# Designing a minibinder for a PAS domain S-box protein

The target is a PAS domain S-box protein from Propionibacteriaceae, possibly one domain of a larger chain.

Target sequence: MACPGHRGTWPGPGHRRDHTTARHRATRGPLMSESTETMTELAAAALDQAGDGIIVIDPAGIIQLWNEQATALFGFTAEQAIGQNVEIIIPERLREAHEHGFDAAMATGHLASDGKPRRTRGVTADGGKVYVTMTFAVINGADGAAVGAVAVAREYVKE

Starting minibinder, 87 residues: DRALRDFRRALARLRRAMARRESRETLEAAFEDASYRLFRVALRIARRFGLRGEALYELFMFFFEIDSRIEDGFEEFLERLDRENAQ

Predicted complex (target, then binder):
């Protein structure tokens, strides 16, 4: 099962009443489940408490994860952003070009330039502009195929 | 190459519009056209050389950097114009 961190469709298997049986399973014993949930909780907290905006998108460009600092940078709440195409933070004139670059990255999988910081600009929820320093990396699944990308951003400070 | 000439012309029109202090609408349209023409150059290069994969990704990243520098100059101009008009 899907474990608690289940989910884009992440599962969090709902559970009701059968805790007694769960404690006796060898691979899913309470200690294993509790360790997995603790690591999942720490990961979620780290993402929300990170000093930079963190956005995860799937290969179709749909936002799957949006932390608190991403809200501070771009003005969209997680509820507004998750499920939307990442184009909501991209200036309209750049959306077609971004699609070409993003599709090329998804088709490639692993990029030699993953993590290289680049200055870019975004659109905020109120229609304004924000300049950010952003790194971008492809996320690979167990078979090596691209399953999405992660963007990490902080406000660009002009020299 | 025609795409590059079109971009150079669009950029020259933007620079002339800035020097003449044309309307905000005209200035913004000229900037958007220059940006559009820039990315037509990127597409021309991608097509001519059959770029795919990481090379195609890096091509668009390079052109985004060029667009960013053009926008920086344009935005600095708009800020100066706003300060002049507020005096």

The target's site includes a helical stretch from R93 to T108, a loop carrying L111, A112 and S113, and strands bearing F136 and the positively charged R118, R119, R121 and K129. The binder faces it with helices 2 and 3. Below, every residue numbered above 87 is the target's, and the rest are the binder's.

All structures and binding effects here are computed, not measured. Each variant is compared with the baseline, the best design up to that point.

## 1. D67T and E75A

Problem: Would you keep the D67T, E75A variant or drop it?

Solution: Drop it; predicted binding suffers badly. In the baseline, D67 on helix 3 forms salt bridges with the target's R93 and R121, and E75 forms one with K129. The variant cannot be placed reliably on the target, so its contacts are unknown. Removing two negative charges from a positive patch is a likely cause, though their separate effects are unresolved.

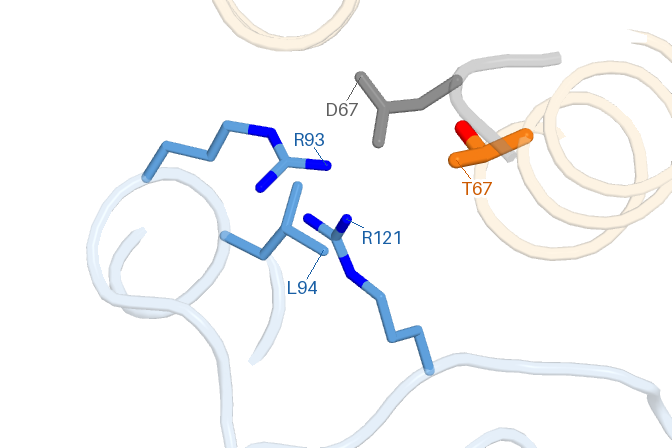
D67T beside target R93, L94 and R121, with the old side chain in gray, the new one in orange and target residues in blue. Throughout, dashed lines are the polar contacts of just the one model drawn; the text follows the consensus of the predictions, so the two can differ.

## 2. M61Q, S68N and E75D

Problem: The claim is that the M61Q, S68N, E75D variant binds better than the baseline. Agree or disagree?

Solution: Agree, it is predicted to bind better. On helix 3, Q61 rests against the target's R118 as methionine did. Like the serine before it, N68 hydrogen-bonds to R119 and R121, but it reaches the backbone of R119 and also packs against R121. The shorter D75 keeps the K129 salt bridge, adds one to K158 and hydrogen-bonds to Y131.

The richer polar network may outweigh a lost bridge between the binder's D72 and R119. All three changes enter the baseline, with none individually credited.

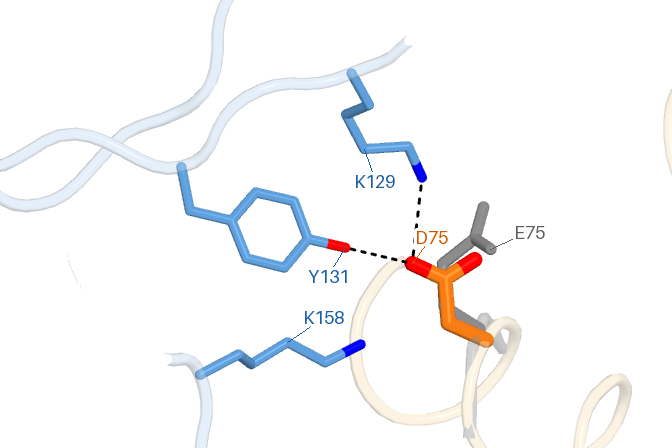
E75D with target K129, Y131 and K158.

## 3. R8E, E32L and Y36R

Problem: Does binding survive R8E, E32L and Y36R intact?

Solution: Yes, and it is predicted to improve. On helix 2, E32 has no lasting target contact, whereas L32 lies against R93, whose long carbon stem offers leucine a nonpolar surface. Position 8 on helix 1 and position 36 on helix 2 make no consistent contact before or after. The new packing is a plausible explanation, but the other changes may contribute. All three carry forward.

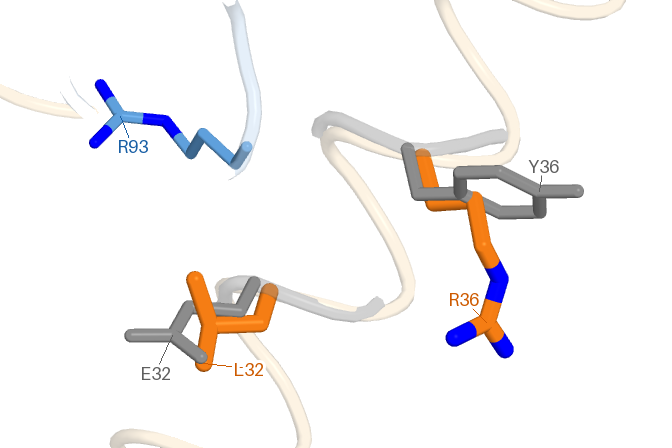
E32L and Y36R with target R93.

## 4. L56K

Problem: What is the expected affinity change for the L56K variant?

Solution: A predicted increase. Leucine and lysine at this helix 3 position both touch the target's A104, so the contacts do not explain the gain. Lysine may preserve the packing with its carbon chain while offering a charged tip to water. K56 joins the baseline.

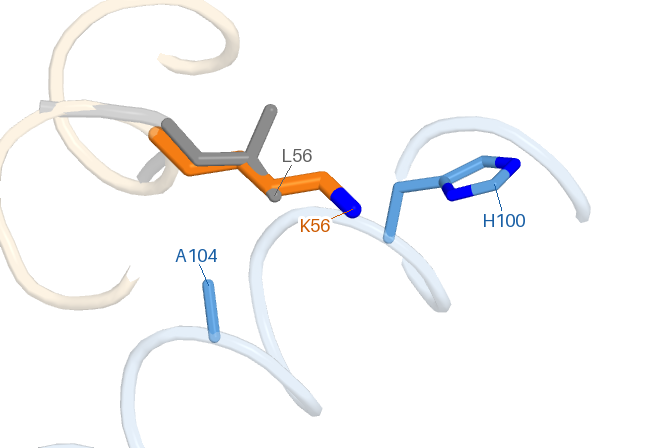
L56K near target H100 and A104.

## 5. F60Q and D75Q

Problem: Would you keep the F60Q, D75Q variant or drop it?

Solution: Drop it; modelled binding is much weaker. The F60 ring on helix 3 covers the target's A97, H100 and G101, while polar Q60 touches only G101. Neutral Q75 merely grazes K129, where D75 forms a salt bridge. Lost packing, lost charge pairing or both could account for the decline.

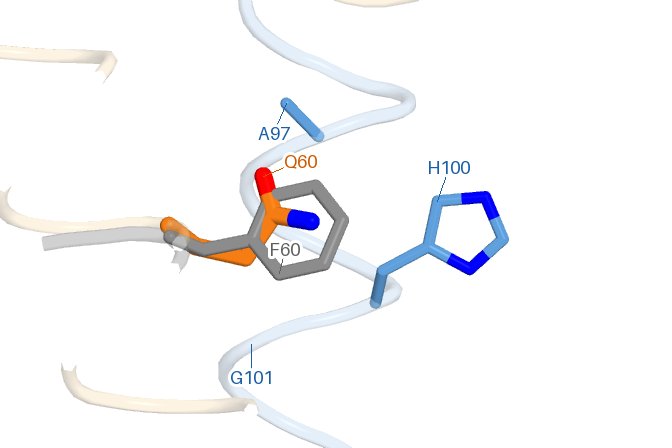
F60Q with target A97, H100 and G101.

## 6. F31Y, F60Y and E65F

Problem: The F31Y, F60Y, E65F variant is a better binder than the baseline. Agree or disagree?

Solution: Disagree; it is predicted to bind far worse. Y31 on helix 2 keeps phenylalanine's packing against the target's R93 and adds a hydrogen bond. Y60 still meets A97, H100 and G101. On helix 3, E65 only brushes R118, and F65 finds no regular partner.

These contacts do not explain so large a loss. A hydroxyl may be awkward to accommodate, or the negative charge near R118 may matter, but neither idea is tested alone.

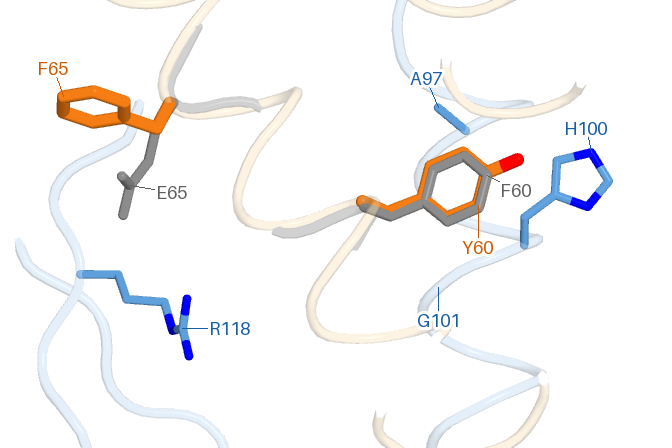
F60Y and E65F with target A97, H100, G101 and R118.

## 7. Y57D

Problem: Does binding survive Y57D intact?

Solution: No, it weakens sharply in the prediction. Y57 on helix 3 nestles among the target's G101, A105, L111 and F136, where helix, loop and strand meet. D57 trades all of that for a hydrogen bond to S113. The binder's E54 also loses its L111 packing and its hydrogen bonds to T108 and A112.

Added packing elsewhere, S35 against R93 and E71 against R121, does not compensate. This nonpolar hollow appears to suit a large ring much better than a short, charged side chain.

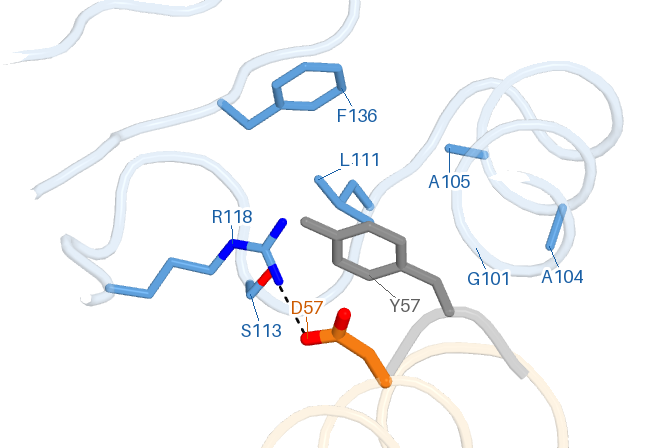
Y57D among target G101, A104, A105, L111, S113, R118 and F136.

## 8. Y57E, Q61D and F64H

Problem: What is the expected affinity change for the Y57E, Q61D, F64H variant?

Solution: A large computed decrease, with a shift in the binder's pose. E57 gives up the target's G101, A105 and F136, instead packing and hydrogen-bonding along the loop from L111 to S113. D61 turns packing against R118 into a salt bridge. Further along helix 3, F64 lies against L94, A97 and H98, whereas H64 moves to R118 and T120.

E54 again loses several contacts, while the binder's R36 gains a bridge to E92. The new polar links seem a poor exchange for the packing of two rings, though no single change can take the blame.

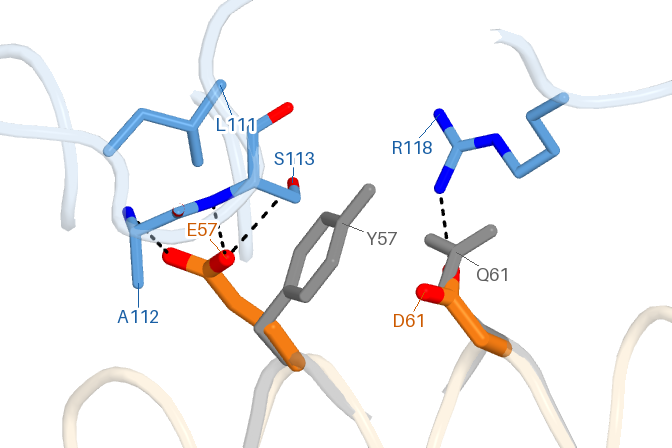
Y57E and Q61D with target L111, A112, S113 and R118, the old binder overlaid on the new pose.

## 9. F60L

Problem: Would you keep the F60L variant or drop it?

Solution: Either way; predicted binding hardly shifts. L60 retains the target's H100 but loses the ring's contacts with A97 and G101. Meanwhile, the binder's K56 gains packing and a hydrogen bond with H100, which may make up the difference. Position 60 apparently need not be aromatic. The baseline retains F60.

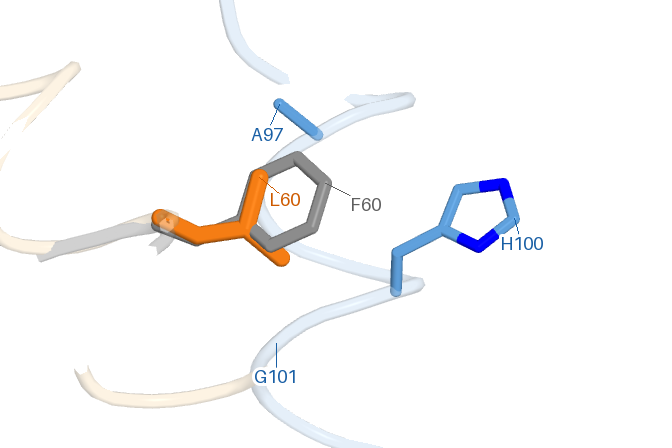
F60L with target A97, H100 and G101.

## 10. L43F

Problem: The L43F variant binds better than the baseline. Agree or disagree?

Solution: Disagree; computed binding is about equal. L43 on helix 2 touches the target's H100, and the larger F43 reaches E96 and A97 as well. Leucine may already supply the useful packing here, so a broader contact need not be a better one. L43 stays.

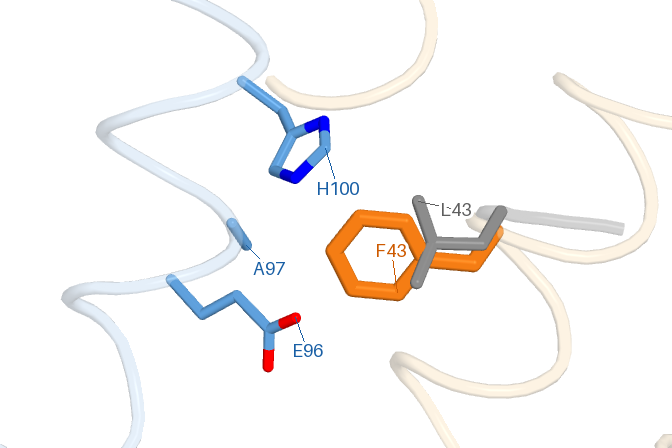
L43F beside target E96, A97 and H100.

## 11. R40F and F63M

Problem: Does binding survive R40F and F63M intact?

Solution: Yes, and modelled binding improves. Neither residue at position 40 on helix 2 holds a target contact. Nor does F63 on helix 3, but M63 reaches the target's A97. The binder's F39 exchanges L94 for E96 and H100, D67 picks up L94, and N68 loses its bond to the R119 backbone.

Flexible methionine may help the binder settle against the target helix, although R40F could act indirectly. Both changes carry forward.

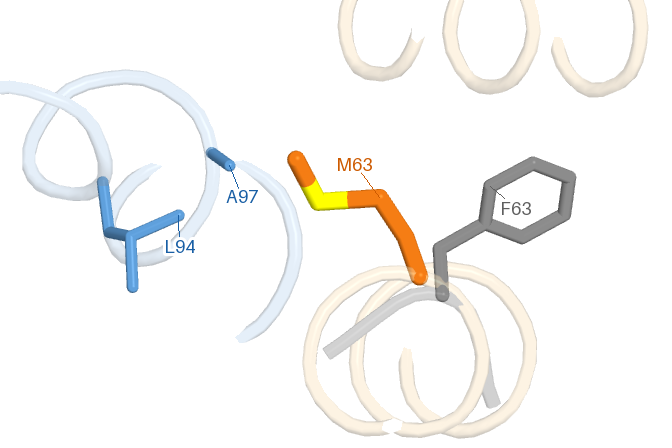
F63M with target L94 and A97.

## 12. F31P and L32V

Problem: What is the expected affinity change for the F31P, L32V variant?

Solution: A steep predicted decrease. In the baseline, F31 and L32 both press against the target's R93. P31 loses that contact and the shorter V32 scarcely reaches, although the binder's S35 now engages R93 and N68 regains its R119 bond. Thinner packing around R93 is a likely cause, and proline may also distort helix 2.

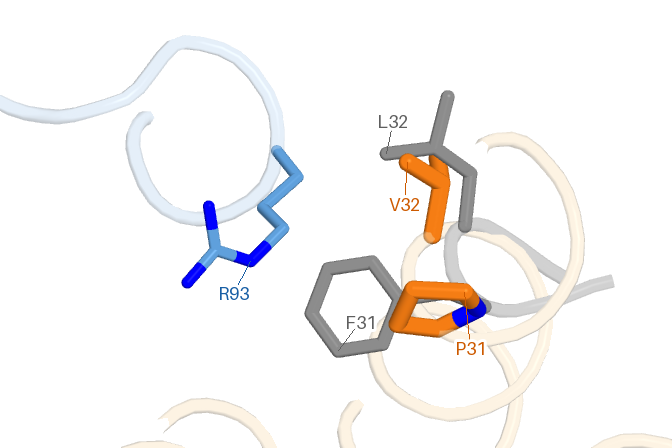
L32V and F31P with target R93.

## 13. R44S

Problem: Would you keep the R44S variant or drop it?

Solution: Either way; binding is expected to stay about level. Neither arginine nor serine at this helix 2 position has a stable partner on the target, which probably explains why a change in both size and charge matters so little. R44 remains.

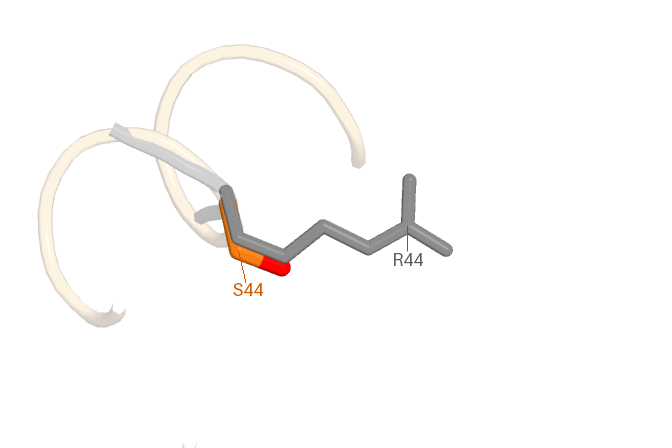
R44S, with no target residue near enough to draw.

## 14. F31L

Problem: The F31L variant is a better binder than the baseline. Agree or disagree?

Solution: Disagree; its predicted binding is far worse. F31 lies against the target's R93, but L31 makes no lasting contact. The binder's S35 gains packing and a hydrogen bond with R93, and E71 gains packing against R121, without restoring the loss.

Leucine is hydrophobic and suits helices, so the missing feature is probably phenylalanine's reach or its flat aromatic face, which can pair favorably with arginine.

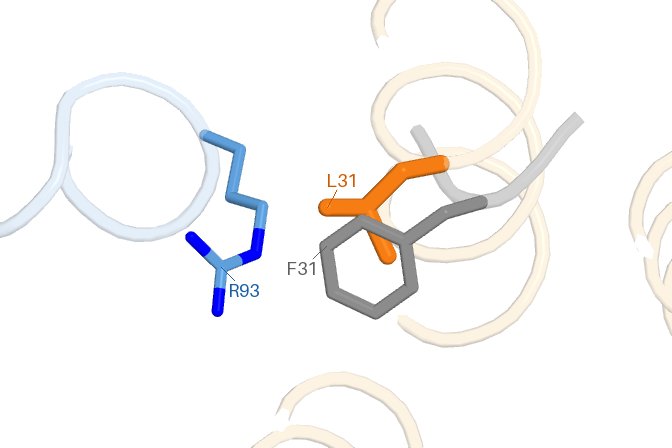
F31L beside target R93.

## 15. F60V, D67N and N68Q

Problem: Does binding survive F60V, D67N and N68Q intact?

Solution: No, it is predicted to weaken greatly. In the baseline, F60 covers the target's A97, H100 and G101, D67 bridges to R93 and touches L94, and N68 hydrogen-bonds and packs with R121. The variant yields no dependable bound structure, so only general chemistry offers clues. Valine has less reach, asparagine lacks aspartate's charge, and glutamine pushes the amide further out. Any of these might contribute.

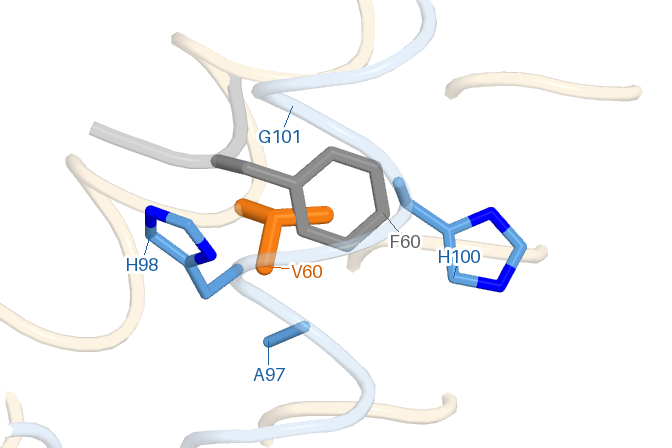
F60V with target A97, H98, H100 and G101, the variant overlaid on the earlier design's pose.

## The resulting design

The best design overall is variant 11, predicted to bind far better than the start. It carries R8E, E32L, Y36R, R40F, L56K, M61Q, F63M, S68N and E75D.

Final sequence: DRALRDFERALARLRRAMARRESRETLEAAFLDASRRLFFVALRIARRFGLRGEAKYELFQFMFEIDNRIEDGFDEFLERLDRENAQ

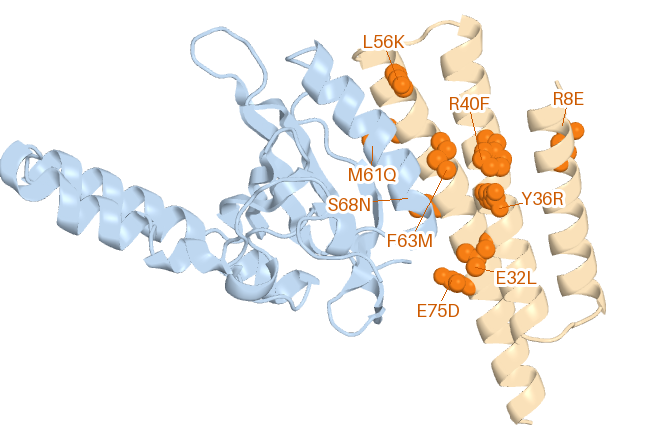
The whole final complex, with the target pale blue, the binder pale orange and side chains that differ from the start as orange spheres.

## What this target wants

The clearest predicted preferences are for two binder rings: F31 against the target's R93, and Y57 among G101, A105, L111 and F136. Leucine at 31 or aspartate at 57 is enough to cause a large predicted loss.

Along the target helix, the favored design presents nonpolar L32, F39, L43, F60, M63 and F64. Leucine and phenylalanine serve about equally at 43 and 60, while lysine is preferred to leucine at 56.

Toward the target's positive residues, the predictions favor a binder with acids and hydrogen-bonding groups: E58 and Q61 at R118, D67 at R93, N68 at R121, and E71, D72 and D75 across R121, K129 and K158. This evidence comes from contacts and combined changes, so it is less specific.

The predictions argue against trading ring packing at 57, 60 or 64 for polar side chains, shrinking the residues around R93, or neutralizing D67 or D75. Both variants lacking the acid at 67 lose a reliable pose, though each carries other changes. Above all, they favor preserving F31 and Y57 while keeping negative charge opposite the target's arginines and lysines.